# Editing a nanobody against Bacillus Hfq

Target, the RNA-binding protein Hfq from Bacillus: MRITRQNSQDEYYEQLKQKKENVIIIFKNGFRISGQVIGIDRFTVLLMVNGKQQLIYKNAISTLTTY

Starting nanobody (VHH): QVQLVESGGGLVQAGGSLRLSCAASGRTEFIFAMGWFRQAQGKEREFVATIDLTSGGTYYTNSVKGRFTISRDDATNTVYLQMNSLKPEDTAIYYCAAAHTSVSSAAQFVSQVAYWGQGTQVTVSS

Structure prediction before any mutation:
């Protein structure tokens, strides 16, 4: 059985997408954004922020928190 | 989900000072930048100043640089606009604004505004 950090991250992201969770994302440069998860693919998270979609690359994320 | 309430507006002589306050309430944990716009009668709303709540970085429109200072009180979710050396052309309704993202420029803040206050009138007489 192979379980990697990427597989665990993929599972977590899929749960966020299915529940359309509201999240705060902290980028590696310290910037923050908050919005609702509306899409996820292999490399990106699609966030709805104030009626606009924001495409965020997963590797730019330091921390993701749900509320 | 976030309410913004401005205060501190009024009538002041040219050369005088005013300090505007904007108190944020509600889901403020999702707000990462706040700032001020103004709208003079018959004109479009224009950006004045913003502060990034993550870094503390501040950005101003050119016509207010050196005269206006934006600052914050983290303990009370309040942002201030200290307005010095006021001119009649500063007369406007001043609106507080807030965004769901950190910002690194005025243009970024302008594009990301999510919430608006109701405005407070500032009138500068000669």
């Amino acid at each position: 059985m192979r379980i990697t950090r990427q597989n665990s991250q993929d599972e977590y992201y899929e749960q966020l997408k299915q529940k359309k969770e509201n999240v705060i994302i902290i980028f590696k440069n310290g910037f923050r954004i908050s919005g609702q998860v509306i899409g996820i693919d292999r490399f990106t998270v699609l966030l709805m922020v104030n009626g606009k979609q924001q495409l965020i690359y997963k590797n730019a994320i330091s921390t993701l928190t749900t509320y | 989900q976030v309410q913004l309430v401005e205060s501190g507006g009024g009538l002041v002589q040219a050369g005088g000072s005013l300090r505007l306050s904007c108190a944020a309430s509600g889901r403020t944990e999702f707000i990462f930048a706040m700032g001020w716009f103004r709208q003079a009668q018959g004109k479009e709303r224009e950006f004045v100043a913003t502060i990034d709540l993550t870094s503390g970085g501040t950005y101003y429109t050119n016509s207010v640089k050196g005269r206006f200072t934006i600052s914050r009180d983290d303990a009370t979710n309040t942002v201030y606009l200290q307005m010095n050396s006021l001119k009649p052309e500063d007369t406007a309704i001043y609106y507080c604004a807030a965004a769901h993202t950190s910002v690194s420029s005025a243009a970024q803040f302008v594009s990301q505004v999510a919430y608006w206050g109701q405005g407070t009138q500032v009138t500068v007489s000669s």

The site lay mostly on the target's strands, taking in Ile24, Phe31 through Ser34, and Val49, with Asn50 and Tyr67 in loops. From the binder's CDR1, Phe30 and Phe32 gathered around target Ile24 and Ser34. In CDR3, His100 and Ser102 made backbone-to-backbone hydrogen bonds with target Ser34 and Arg32, while binder Val113 and Ala114 met target Asn50. Numbering is sequential along each chain and follows no antibody scheme.

All structures and outcomes described here are computed predictions, plausible but untested by experiment.

## Trial 1: Phe30Thr

Under Phe30Thr, predicted affinity for the target went up. The CDR1 phenylalanine had rested against target Ile24, Ser34 and Tyr67. Threonine gave up Ile24 but kept the other contacts, including the backbone hydrogen bond to Ser34, and binder Arg27 now reached target Tyr67. The smaller side chain may have let the loop settle more comfortably. This design became the running best.

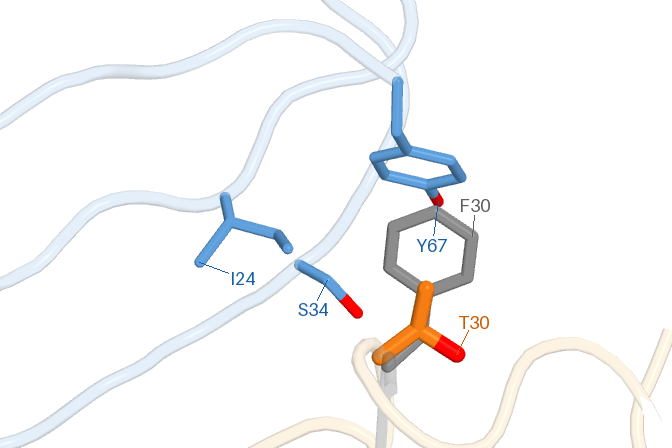
Phe30Thr, with the old side chain in gray, the new one in orange, and target Ile24, Ser34 and Tyr67 in blue. Here and below, any dashes link polar atoms that lie close in one sampled model; only those that persist from model to model count as bonds in the text.

## Trial 2: Gln108Met

Per the model, Gln108Met probably left recognition of the target intact. This CDR3 glutamine had only grazed target Phe31, and methionine found no lasting partner. Elsewhere, binder Phe32 gained contact with target Ser34, and the backbone hydrogen bond of binder Ser111 moved from target Lys52 to Asn50. The edit was not kept.

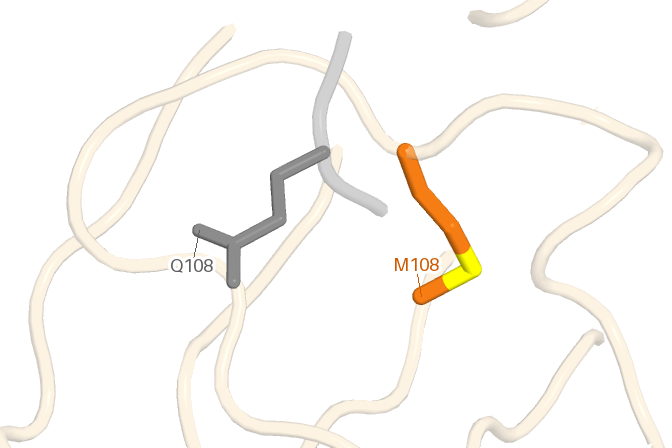
Gln108Met, with the old binder laid onto the new pose and no target residue near enough to draw.

## Trial 3: Ser102Thr

The predicted consequence of Ser102Thr was preserved binding. In CDR3, serine had lain against target Phe31 and hydrogen-bonded to the backbone of target Arg32 through both its own backbone and its side chain. Threonine, which keeps the hydroxyl and adds a methyl, did the same and also packed against Arg32. That brought no clear gain, so the running best stood.

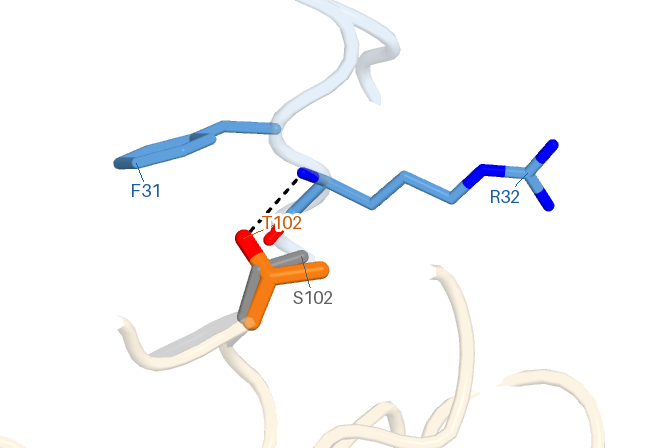
Ser102Thr beside target Phe31 and Arg32.

## Trial 4: Arg27Leu + Phe32Tyr + Thr101Gly

Arg27Leu + Phe32Tyr + Thr101Gly left the nanobody a weaker predicted binder. Leu27 only brushed target Tyr67, where arginine had packed. Binder Tyr32 kept target Arg32 and Ile33 but lost Ile24. In CDR3, Gly101 had no side chain to replace threonine's hydrogen bond to the target Arg32 backbone or its packing against Ile33. Contact thinned at every edited position, so no single edit could be blamed, and all were dropped.

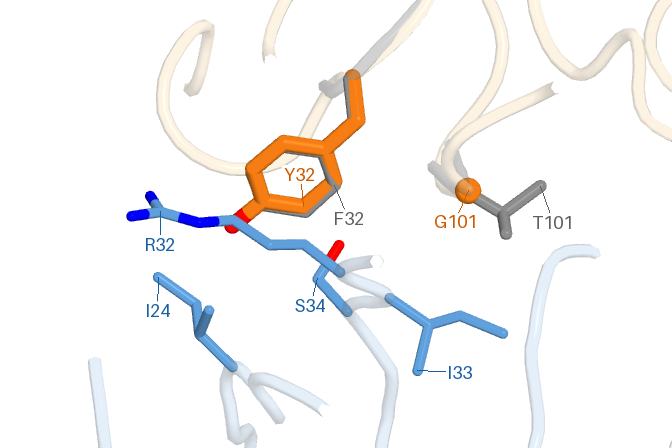
Phe32Tyr + Thr101Gly with target Ile24, Arg32, Ile33 and Ser34.

## Trial 5: Phe32Ser

Under Phe32Ser, computed affinity went down sharply. The CDR1 ring had covered target Ile24, Arg32 and Ile33, and with serine the binder could no longer be placed reliably. A small polar side chain presumably could not replace that broad nonpolar surface. The running best kept Phe32.

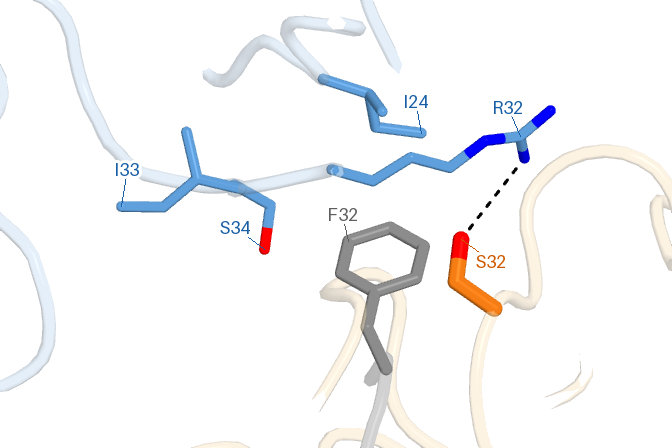
Phe32Ser with target Ile24, Arg32, Ile33 and Ser34.

## Trial 6: Ser102Asn

Per the model, Ser102Asn probably impaired recognition of the target. Asparagine retained serine's packing against target Phe31 and its hydrogen bonds to the Arg32 backbone, so the contacts did not explain the loss. An amide may fit less easily than a compact hydroxyl so close to the strand. The edit was set aside.

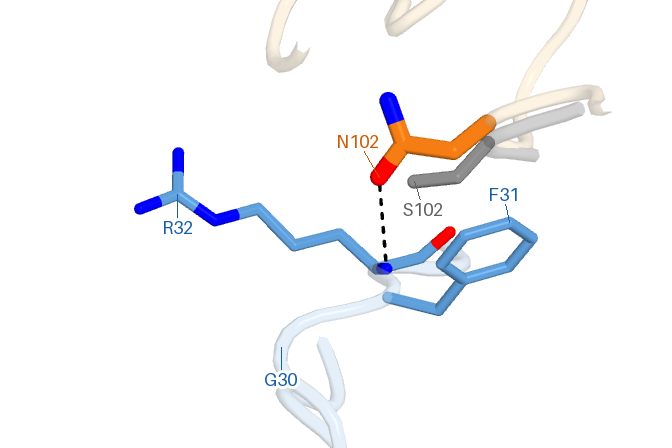
Ser102Asn near target Gly30, Phe31 and Arg32.

## Trial 7: Ser102Trp

The modelled consequence of Ser102Trp was weakened binding. Tryptophan reached beyond target Phe31 to target Phe27 and Ile33 and kept the backbone pairing with Arg32, but serine's side-chain hydrogen bond was gone. Wider packing apparently did not make up for replacing a small hydroxyl with a bulky ring. Serine stayed.

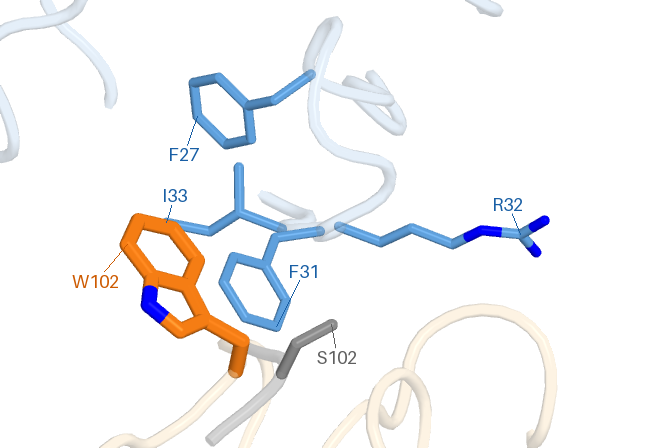
Ser102Trp among target Phe27, Phe31, Arg32 and Ile33.

## Trial 8: Phe32Tyr

Phe32Tyr left the nanobody a much weaker binder in the prediction. Phenylalanine's packing against target Ile24, Arg32 and Ile33 gave way to an uncertain pose. Tyrosine adds only a hydroxyl, which suggests that this spot tolerated extra polarity or length poorly. Why the same edit did less harm within trial 4's combination was unclear. It was not kept.

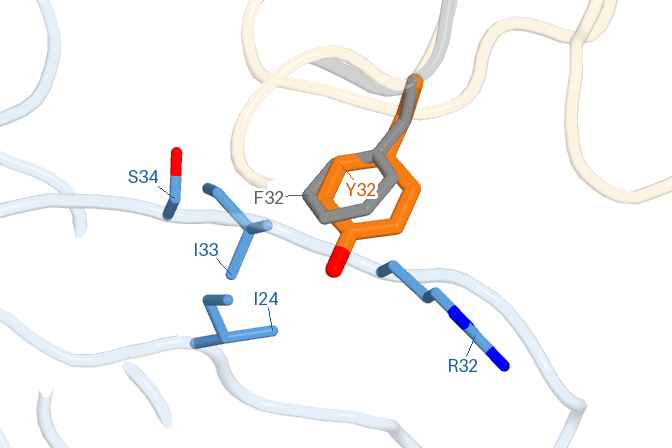
Phe32Tyr laid onto the earlier design's pose, with target Ile24, Arg32, Ile33 and Ser34.

## Trial 9: Glu29Phe

Under Glu29Phe, predicted affinity rose. The CDR1 glutamate had hardly reached target Ile24, whereas phenylalanine packed against both Ile24 and Tyr67. An aromatic ring plausibly suited those largely nonpolar side chains better than a carboxylate, which is costly to remove from water. The edit joined Phe30Thr in the running best.

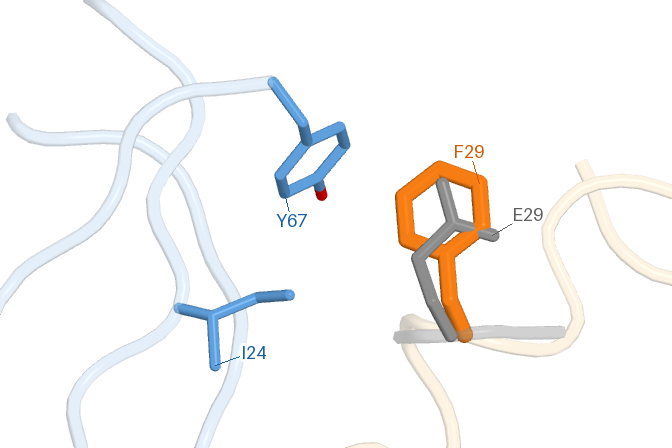
Glu29Phe beside target Ile24 and Tyr67.

## Trial 10: His100Arg + Thr101Gln + Ser102Thr

Per the model, His100Arg + Thr101Gln + Ser102Thr probably impaired recognition severely. This CDR3 stretch had paired with the backbone of target Arg32 and Ser34 and touched Phe31, Ile33 and Val49. After the edits, no dependable binding arrangement emerged. Ser102Thr had been tolerated alone, which cast suspicion on the other edits or on the combination. None was carried forward.

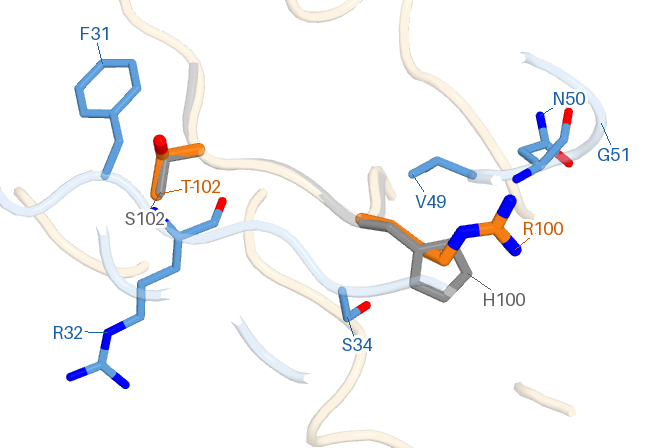
His100Arg + Ser102Thr laid onto the earlier design's pose, near target Phe31, Arg32, Ser34 and Val49.

## Trial 11: Thr30Val + Phe32Lys + Ser102Met

The computed consequence of Thr30Val + Phe32Lys + Ser102Met was greatly weakened binding, and the pose was too uncertain to read. Valine removed a hydroxyl near target Ser34 and Tyr67, lysine put a charge where a ring had covered target Ile24 and Ile33, and methionine removed the hydroxyl bonded to target Arg32. Earlier trials made the loss of binder Phe32 a likely contributor, though it was not isolated here. The running best was unchanged.

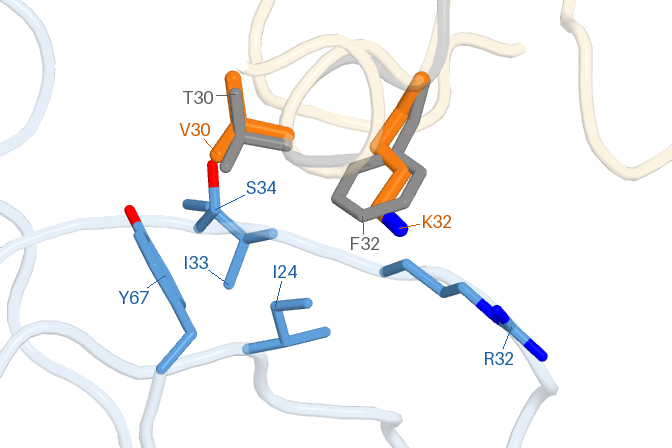
Thr30Val + Phe32Lys laid onto the earlier design's pose, with target Ile24, Arg32, Ile33, Ser34 and Tyr67.

## Trial 12: His100Arg

His100Arg left the nanobody about as good a predicted binder as before. Like histidine, arginine paired with the backbone of target Ser34, hydrogen-bonded to its side chain and lay against Val49. The longer residue added packing on Ser34 and hydrogen bonds to that backbone and to target Tyr67. The cost of ordering and desolvating a flexible, charged side chain may have offset these gains. Histidine stayed in the running best.

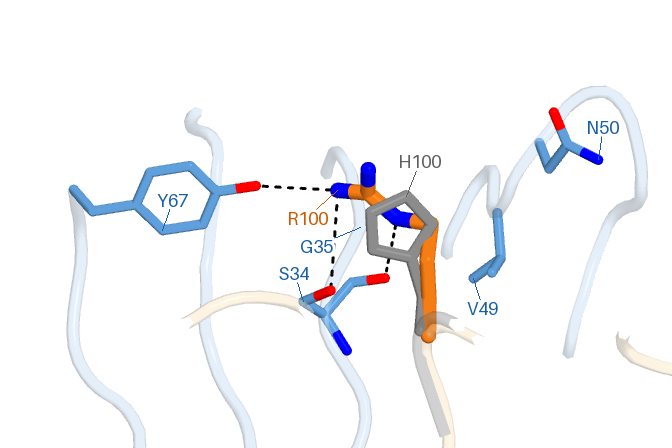
His100Arg with target Ser34, Gly35, Val49, Asn50 and Tyr67.

## Trial 13: Arg27Gln + Phe29Thr + Val113Thr

Under Arg27Gln + Phe29Thr + Val113Thr, modelled affinity held steady. Gln27 still lay against target Tyr67, and Thr113 kept the backbone hydrogen bond to target Asn50, which needs no particular side chain. Thr29, however, lost the ring's packing and only skimmed target Ile24, while binder Thr30 stopped packing against target Ser34. Given trial 9, a loss might have been expected, and the contacts did not show what compensated. The edits were not adopted.

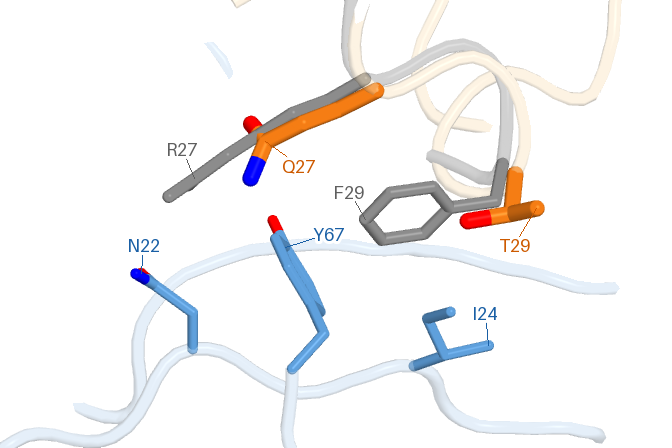
Arg27Gln + Phe29Thr near target Asn22, Ile24 and Tyr67.

## Trial 14: Ala114His

Per the model, Ala114His probably impaired recognition by a wide margin. This CDR3 alanine had sat against target Asn50, whereas histidine held no stable contact. Binder Thr30 also lost its packing with target Ser34, as did binder His100 with target Val49. The larger ring may have failed to fit and shifted the binder across the site. Alanine was retained.

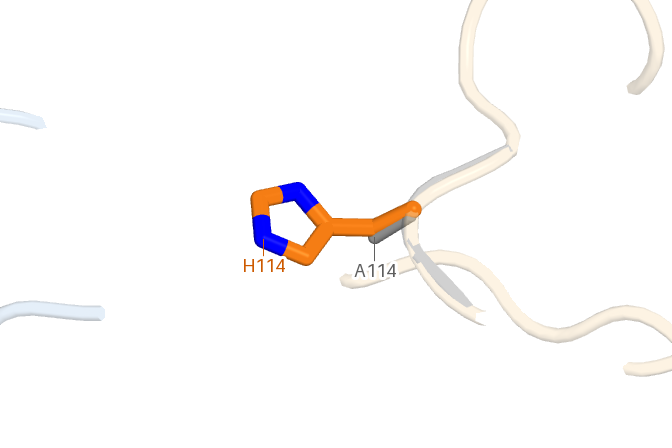
Ala114His, with the old binder laid onto the new pose and no target residue close enough to show.

## Trial 15: Thr101Ile

The predicted consequence of Thr101Ile was preserved binding. Both side chains are beta-branched and both packed against target Ile33, suggesting that shape mattered more here than the hydroxyl. Binder Phe32 gained contact with target Ser34, while binder His100 lost target Val49 and binder Gln112 lost a hydrogen bond to target Gln54. The running best kept threonine.

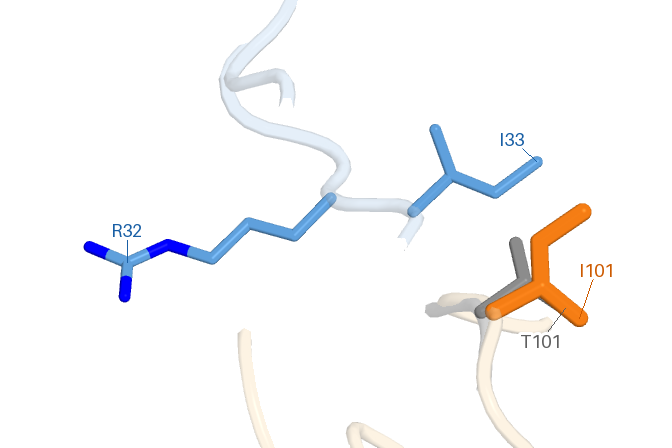
Thr101Ile beside target Arg32 and Ile33.

## Trial 16: His100Arg + Ser102Thr + Gln108Met

His100Arg + Ser102Thr + Gln108Met left the nanobody a stronger predicted binder. Arg100 again added hydrogen bonds to target Tyr67 and the Ser34 backbone, Thr102 preserved serine's contacts with target Phe31 and Arg32, and position 108 still had no steady partner. Binder Phe32 picked up target Ser34, and binder Gln112 lost its bond to target Gln54.

Each edit had been about neutral alone, although Ser102Thr and Gln108Met were tried before Glu29Phe, so the gain could be credited only to the set. Trial 10 had shared Arg100 and Thr102, making Gln101 the likely problem there. All three edits entered the running best.

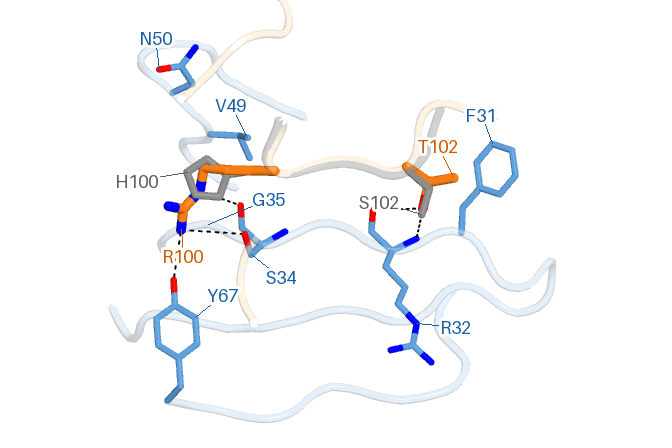
His100Arg + Ser102Thr with target Phe31, Arg32, Ser34, Val49 and Tyr67.

## The final design and what the target favors

The best design overall carried Glu29Phe + Phe30Thr + His100Arg + Ser102Thr + Gln108Met. It was predicted to bind far better than the starting nanobody, with a confidently modelled interface.

Final sequence: QVQLVESGGGLVQAGGSLRLSCAASGRTFTIFAMGWFRQAQGKEREFVATIDLTSGGTYYTNSVKGRFTISRDDATNTVYLQMNSLKPEDTAIYYCAAARTTVSSAAMFVSQVAYWGQGTQVTVSS

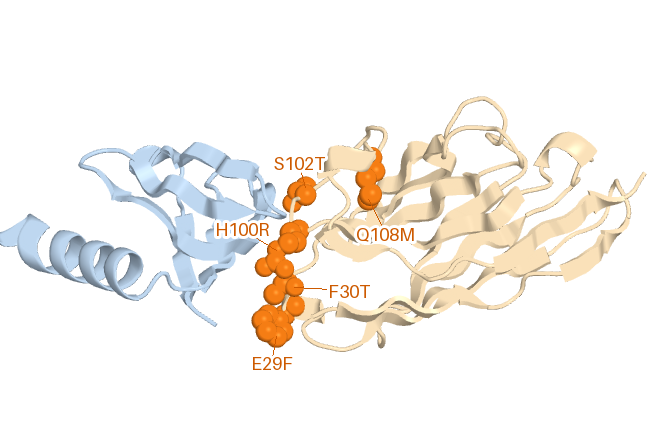
The whole final complex, with the target pale blue, the binder pale orange, and side chains that differ from the start as orange spheres.

In CDR1, the predictions favor phenylalanine at position 32, covering target Ile24 and Arg32 through Ser34. They prefer threonine to phenylalanine at binder position 30 and phenylalanine to glutamate at 29, both beside target Tyr67, although threonine at 29 was tolerated in one combination.

In CDR3, they favor a backbone paired with target Arg32 and Ser34. Binder position 100 suits histidine or arginine, the latter doing best alongside Thr102 and Met108. Position 101 suits a beta-branched side chain against target Ile33, position 102 a small hydroxyl-bearing one, and position 114 a compact alanine against target Asn50.

The predictions argue against serine or even tyrosine at binder position 32, asparagine or tryptophan at 102, and histidine at 114. Lysine at 32, glycine or glutamine at 101, and methionine at 102 are suspect too, though seen only in combinations. Across this site, they appear to reward a side chain's fit more than the extra contacts it makes.